# An antibody Fv against a RelE/ParE family toxin

The starting design was an antibody Fv set against a bacterial RelE/ParE family toxin from a type II toxin-antitoxin system. All structures and binding effects here were computed, not measured.

Target: MLRWLDAALADLRAIKKYIAEENPDAARRVIASIRSETNILLNQSTIGRVGRIADTRELVMSQYPYIVAYRELNGEVQILAVVHTSRRWPEQLAKTKK

Starting design: VH: QVQLKQSGPGLVQPSQSLSITCTVSGFSKTSGPKHWVRQSPGKGLEWLGVIWRDGGTAYNTPFTSRLSINKDNSKSQVFFKMNSLQSNDTAIYYCARYGSLFTAALGYWGQGTLVTVSA VL: DILLTQSPVILSVSPGERVSFSCRASQSIFQQLHWYQQRTNGSPRLLIKYATTLLDGIPSRFSGSGSGTDFTLSINSVESEDIADYYCQQYLYPPITFGAGTKLELK

Co-folded model of the target and the binder:
Amino acid sequence: MLRWLDAALADLRAIKKYIAEENPDAARRVIASIRSETNILLNQSTIGRVGRIADTRELVMSQYPYIVAYRELNGEVQILAVVHTSRRWPEQLAKTKK
Amino acid sequence: QVQLKQSGPGLVQPSQSLSITCTVSGFSKTSGPKHWVRQSPGKGLEWLGVIWRDGGTAYNTPFTSRLSINKDNSKSQVFFKMNSLQSNDTAIYYCARYGSLFTAALGYWGQGTLVTVSA
Amino acid sequence: DILLTQSPVILSVSPGERVSFSCRASQSIFQQLHWYQQRTNGSPRLLIKYATTLLDGIPSRFSGSGSGTDFTLSINSVESEDIADYYCQQYLYPPITFGAGTKLELK
Repeated sequence: MLRWLDAALADLRAIKKYIAEENPDAARRVIASIRSETNILLNQSTIGRVGRIADTRELVMSQYPYIVAYRELNGEVQILAVVHTSRRWPEQLAKTKK
Repeated sequence: QVQLKQSGPGLVQPSQSLSITCTVSGFSKTSGPKHWVRQSPGKGLEWLGVIWRDGGTAYNTPFTSRLSINKDNSKSQVFFKMNSLQSNDTAIYYCARYGSLFTAALGYWGQGTLVTVSA
Repeated sequence: DILLTQSPVILSVSPGERVSFSCRASQSIFQQLHWYQQRTNGSPRLLIKYATTLLDGIPSRFSGSGSGTDFTLSINSVESEDIADYYCQQYLYPPITFGAGTKLELK
């Protein structure tokens, strides 16, 4: 009922690589925390705030500067992206719409 | 261990430009974003802008027309420039960075640069 | 912009007393709130990140609580070294914003 799309998995890998430059153990803990906290959406898919993109919602991490963008489609919660709170919503996602 | 050292002028004439250099020393790789914050009696702590690792910038709306932030990674330096200063720009200017790459809270601060804009 | 309202403006206490600092956000910022201490002539010092997480090296007499819009910083037994200004800060919604601060002083 919860699926991580390829773009969101790539975001996790990029975050892990970025943090690991400083602290590999922290990188693993942060990724695990994001995945674990995101599992709340299995039972509470409306808990996230209304997203900036139509038909999406955003789950705010409690202890790290990350937001998980997601949607519910056909009874499935799809994780679309993981973005940093300090960056404005990346226009890069709009550029890859083809 | 990580230190942010600031330089720049203390006294500035009205309408002149302010330039401050923030140098990161210690063992920091300078890979994290660098923020600029000022503190004045009238406005308190006020965020000015940020430069990210890739060189991208964002500025607080009131400053977009007169603020530029640049960097030189090879020297671990960030450059702050603000044009057209007036008396209400008198403040202490700080550079700051996150405490870690997985925290968006400003854990390291420069010593501050007092900037006085004369009448 | 997210407005952070700190109260009171000044707290006057005796050493050993418990004190609490209030920060209220104009809309929910979840737990994306941070607390800073600034002593006279010093730079801001991060005390608590993400509402509740105490930084390494900060005395355990400091604690933070709250989520959503209402946040509290507490010192359970004030010491003379705690005399400073205290600020809250958010960075869920750009731009970064700070509260106006609360001054802690001794009677």

Numbering is sequential along each chain. HC and LC mark the binder's heavy and light chains, and residues with neither label belong to the target.

HC Leu101 and HC Phe102 lay on a helical patch containing Tyr18, Ile19 and Ala26, while HC Arg53 and HC Arg97 formed salt bridges with Glu21 and Glu22, respectively. The light chain covered Val60 and the following loop, with LC Tyr50 against Gln63 and Tyr64. Both chains reached Ser86 in another loop.

## The helical patch and the Ser62–Pro65 loop

HC P33T + HC R53H + LC Q31K was predicted to bind far worse than the start. HC His53 stayed against Tyr18 but lacked the arginine's salt bridge to Glu21. HC Thr33 lost the proline's faint contact with Tyr18, and LC Lys31 only grazed Ser62, where glutamine had packed. The cost could not be assigned to one edit.

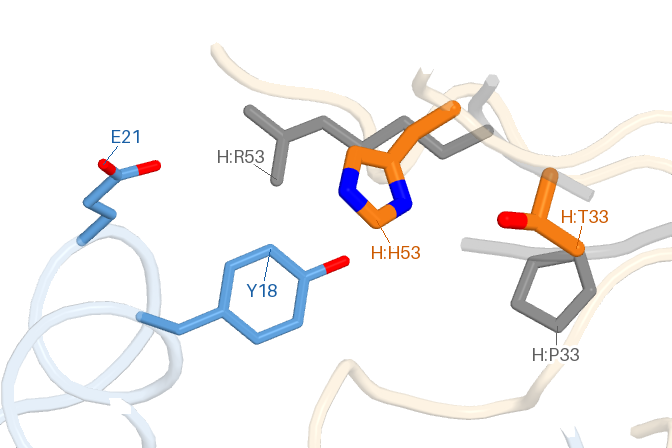
HC R53H and HC P33T beside Tyr18 and Glu21, with old side chains in gray, new ones in orange and target residues in blue. These views use one predicted model apiece and draw its polar contacts as dashes; some don't hold up in repeat predictions, and the text doesn't count them.

HC A104T + LC Y50R + LC T52S was far inferior by the score. The original residues had met Pro65, Gln63 and Tyr64. The edited binder could not be placed reliably, leaving no new contacts to interpret.

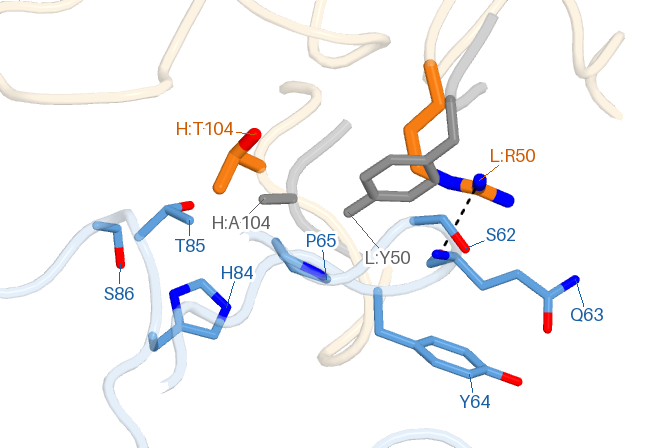
LC Y50R and HC A104T near Gln63, Tyr64 and Pro65.

With HC S31Q + HC L101P + LC Y50L, a much weaker binder was expected. Its placement was also uncertain. HC Leu101 had rested on Tyr18, Ile19 and Glu22, with a backbone hydrogen bond to Glu22. Proline has no backbone NH to donate and may have disrupted this, although the LC Tyr50 ring was removed too.

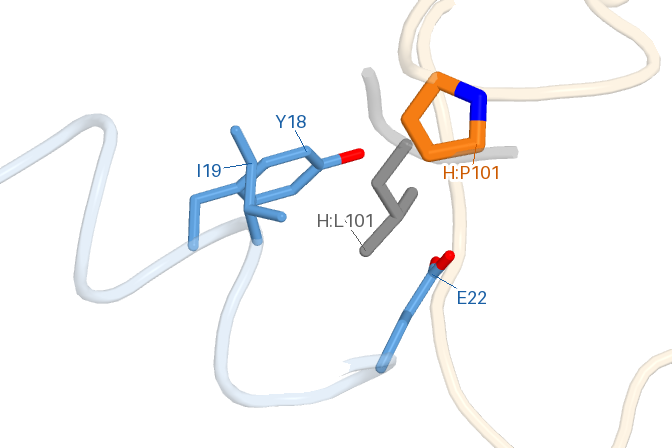
HC L101P with Tyr18, Ile19 and Glu22.

LC F30L + LC Y50I + LC L92R was predicted to bind much worse. The binder shifted, and LC Leu30 met Ser62 instead of Arg49 and Val60. LC Ile50 made no lasting contact, while LC Arg92 kept Val60 but exchanged packing on Ile67 for a hydrogen bond to the Met61 backbone. The start remained the best design so far.

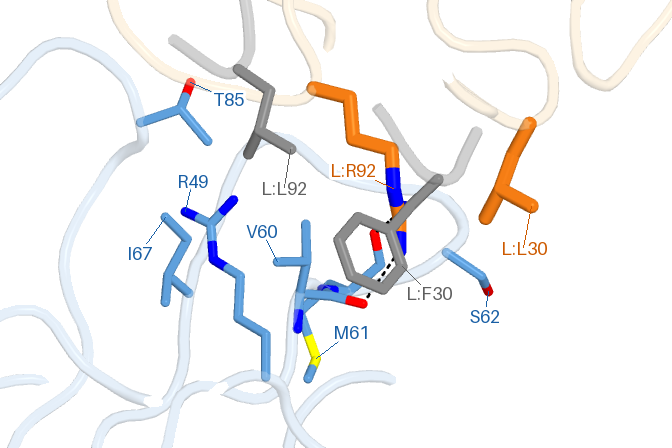
LC L92R and LC F30L among Arg49, Val60, Met61, Ser62 and Ile67.

## Around His84–Arg88

HC Y98W alone proved far inferior by the score. Tyrosine had hydrogen-bonded to Ser86, whereas tryptophan leaned on His84. HC Trp52 also gained packing on Tyr18 and His84, which suggested that extra aromatic contact could not replace a well-placed hydroxyl.

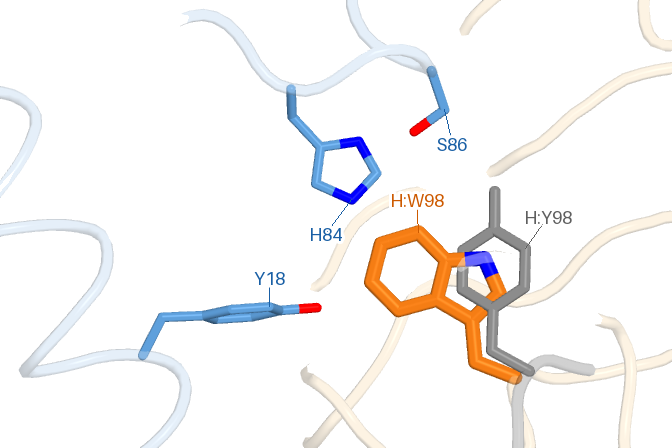
HC Y98W with Tyr18, His84 and Ser86.

LC I96H was predicted to bind better and was carried forward. Isoleucine had made no consistent contact, but histidine hydrogen-bonded to the Thr85 backbone, plausibly anchoring this polar loop. HC Trp52 gained Tyr18 and His84, and the HC Thr57 backbone bonded to Arg88. In exchange, HC Arg53 lost its salt bridge and HC Phe102 left Val30 and Tyr64.

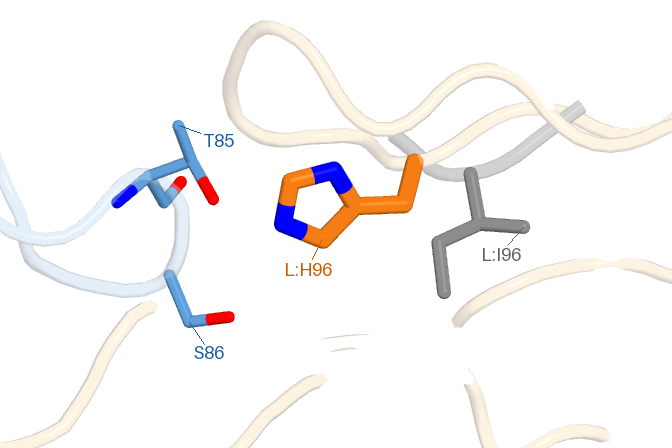
LC I96H beside Thr85 and Ser86.

HC R53H, now on its own, was about level by the score with the best design so far and was not kept. The arginine had already disengaged from the target, and histidine found no regular partner either.

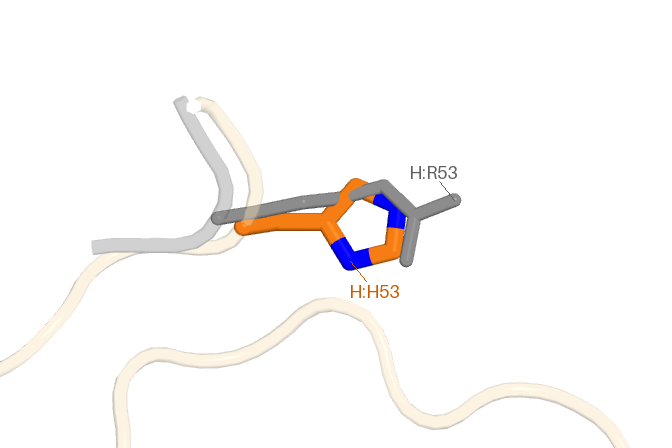
HC R53H, with no target residue near enough to draw.

HC G56D + HC A58T + LC Y93F was expected to be a stronger binder and became the best design so far. HC Asp56 formed a salt bridge with Arg87, which glycine had only brushed. HC Thr58 remained at the fringe of Ser86 and Arg88, and LC Phe93 lay against Arg52, as the tyrosine by then did. The charge pair was the likeliest explanation, though it was never isolated.

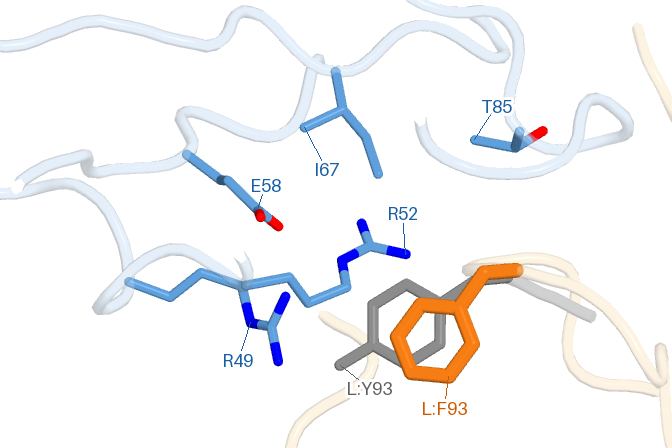
LC Y93F near Arg49, Arg52 and Ile67.

## The third loops of HC and LC and their surroundings

HC S100N left predicted binding essentially unchanged and was set aside. Serine and asparagine, both small and polar, merely skimmed Glu22.

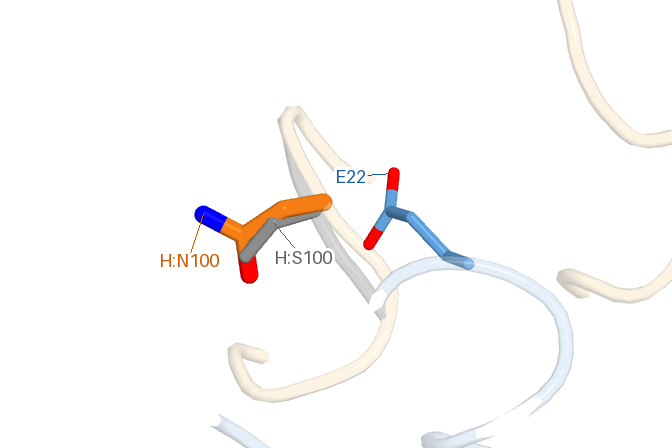
HC S100N next to Glu22.

HC T103V + LC Y50G + LC F93L was far inferior by the score. LC Gly50 had no side chain to cover Gln63 and Tyr64, and the nearby hydrogen bond from LC Thr53 to Gln63 disappeared. LC Leu93 gave up Arg52 for a glancing contact with Arg49, while HC Val103 stayed marginal at Pro65. Losing either aromatic ring could have contributed.

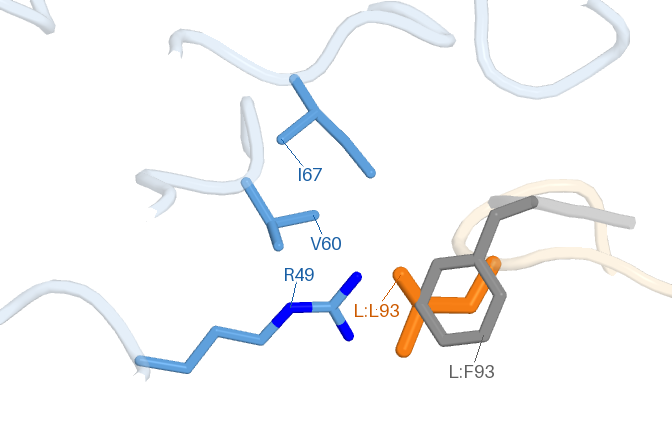
LC F93L near Arg49, Val60 and Ile67, with the old binder laid onto the new pose.

The single edit LC P94D was predicted to bind far worse. Proline had sat against Ser86, but aspartate held no stable contact, and new packing by LC Tyr91 and LC Phe93 did not compensate. The proline's rigidity may also have shaped the loop carrying LC His96.

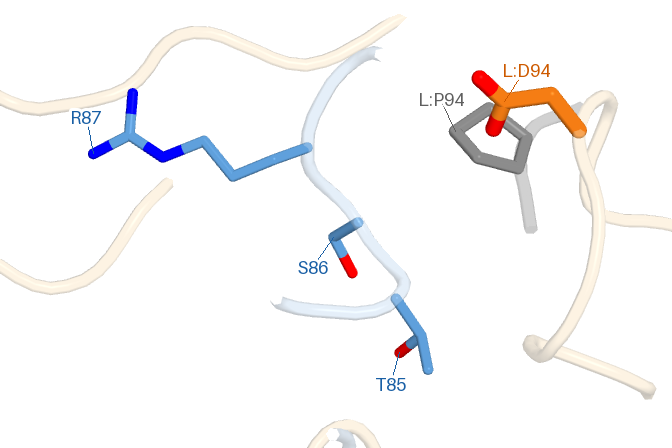
LC P94D with Thr85, Ser86 and Arg87.

A much weaker binder was expected from HC P33L + HC F102D + LC Q27K. HC Asp102 still met Ile19 and Ala26, but placing a carboxylate on these nonpolar residues probably carried a desolvation cost that phenylalanine had avoided. The other positions were peripheral: HC Leu33 still grazed Tyr18, and LC Lys27 lost a faint contact with Arg49.

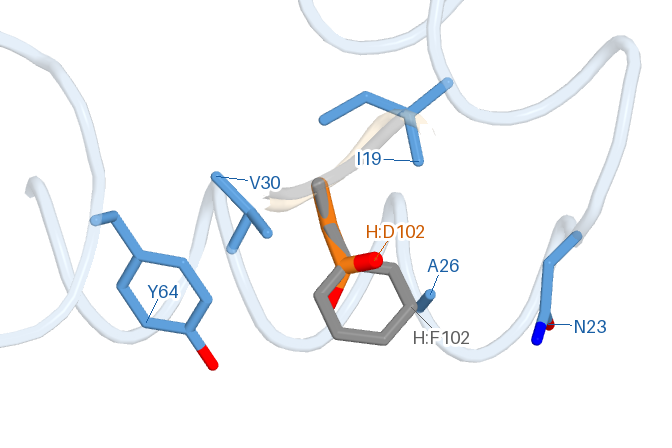
HC F102D among Ile19, Ala26, Val30 and Tyr64.

HC L101F + LC F30S + LC Y50V was predicted to bind much worse, leaving the best design so far unchanged. HC Phe101 reached Tyr18, Ile19 and His84, but Glu22 lost both its hydrogen bond to that backbone and its salt bridge with HC Arg97. The smaller LC Ser30 and LC Val50 surrendered most of the aromatic packing on Arg49, Val60, Gln63 and Tyr64.

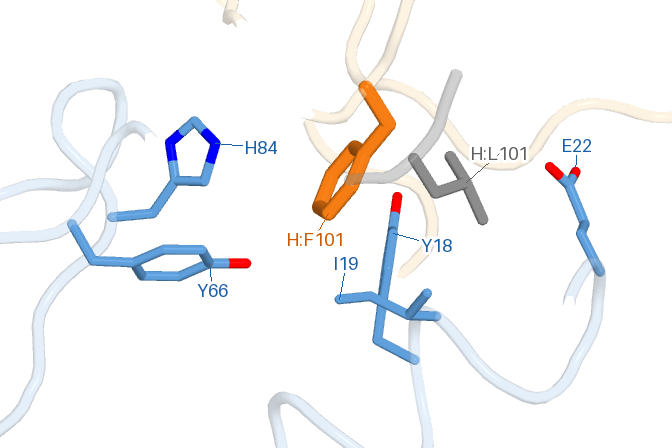
HC L101F with Tyr18, Ile19, Glu22 and His84.

## Aromatic positions across the interface

HC R53H + HC T57F + LC Y91M was superior by the score, and all three edits were carried forward. The contacts did not explain why. HC His53 stayed disengaged, while HC Phe57 and LC Met91 kept their predecessors' hydrogen bonds to Arg88 and Thr85, respectively, both made through the binder's backbone.

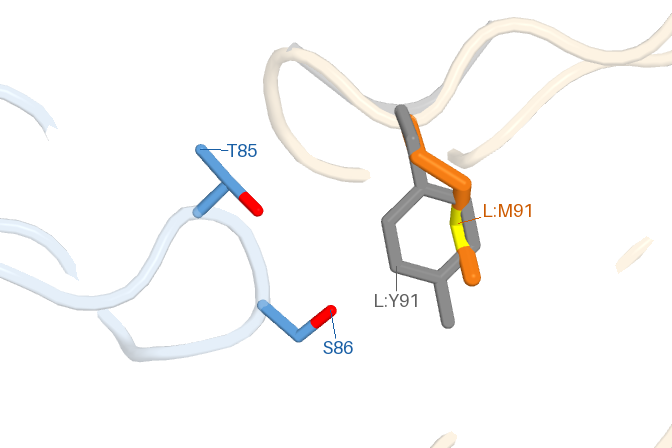
LC Y91M beside Thr85 and Ser86.

LC Y50F was predicted to bind about as well as that design and was not adopted. Phenylalanine covered Gln63 and Tyr64 just as tyrosine had, suggesting that the ring mattered here and the hydroxyl was dispensable.

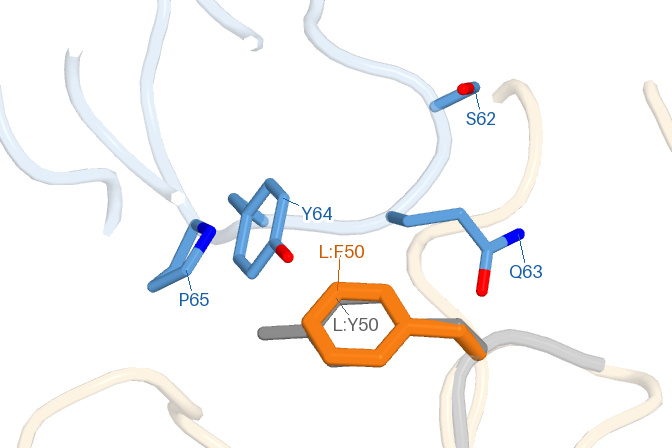
LC Y50F along Ser62, Gln63, Tyr64 and Pro65.

HC P33F + HC S100N + HC F102Y came out inferior by the score. HC Phe33 added His84 to the proline's packing on Tyr18, HC Tyr102 extended from Ile19 and Ala26 to Val30 and Tyr64, and HC Asn100 still only brushed Glu22. The wider contacts did not account for the decline, though crowding or a buried hydroxyl was possible.

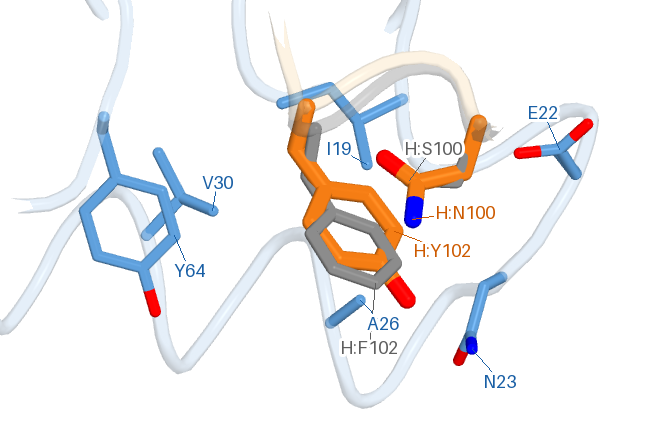
HC F102Y and HC S100N near Ile19, Glu22, Ala26, Val30 and Tyr64.

## The whole interface

The best design overall carried HC R53H + HC G56D + HC T57F + HC A58T + LC Y91M + LC Y93F + LC I96H. It was predicted to bind far better than the start, with a confidently modelled interface.

Final design: VH: QVQLKQSGPGLVQPSQSLSITCTVSGFSKTSGPKHWVRQSPGKGLEWLGVIWHDGDFTYNTPFTSRLSINKDNSKSQVFFKMNSLQSNDTAIYYCARYGSLFTAALGYWGQGTLVTVSA VL: DILLTQSPVILSVSPGERVSFSCRASQSIFQQLHWYQQRTNGSPRLLIKYATTLLDGIPSRFSGSGSGTDFTLSINSVESEDIADYYCQQMLFPPHTFGAGTKLELK

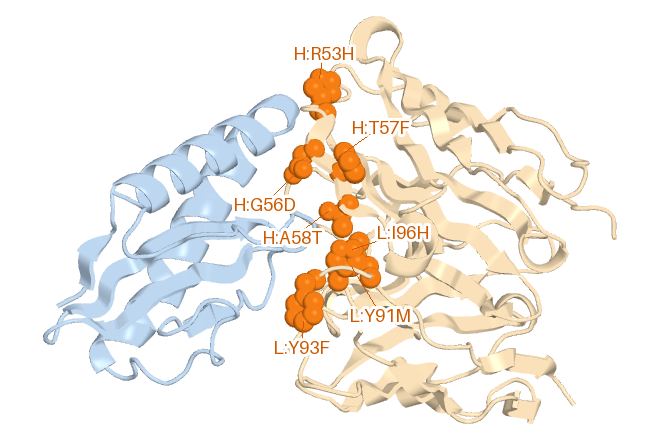
The final complex, with the target in pale blue, the binder in pale orange and side chains that differ from the start as orange spheres.

Along the target's Thr85–Arg88 loop, the predictions favored specific polar partners: LC His96 and HC Tyr98, both hydrogen-bonded to Ser86 in the final model, and HC Asp54 and HC Asp56, paired with Arg87. HC Trp52 and LC Pro94 supplied packing. Single edits gave the clearest support to histidine at LC 96, tyrosine at HC 98 and proline at LC 94.

On the helical patch, they favored nonpolar HC Leu101 and HC Phe102, with positively charged HC Arg97 at Glu22. Around Val60–Tyr64, they favored hydrophobic LC Phe30 and LC Leu92 and an aromatic ring at LC 50. Every design lacking that ring was far inferior by the score, although each carried other edits too.

The predictions argued against aspartate at LC 94, tryptophan at HC 98 and, less directly, charge at HC 102 or proline at HC 101. Larger side chains that simply touched more of the target were no dependable route to better predicted binding.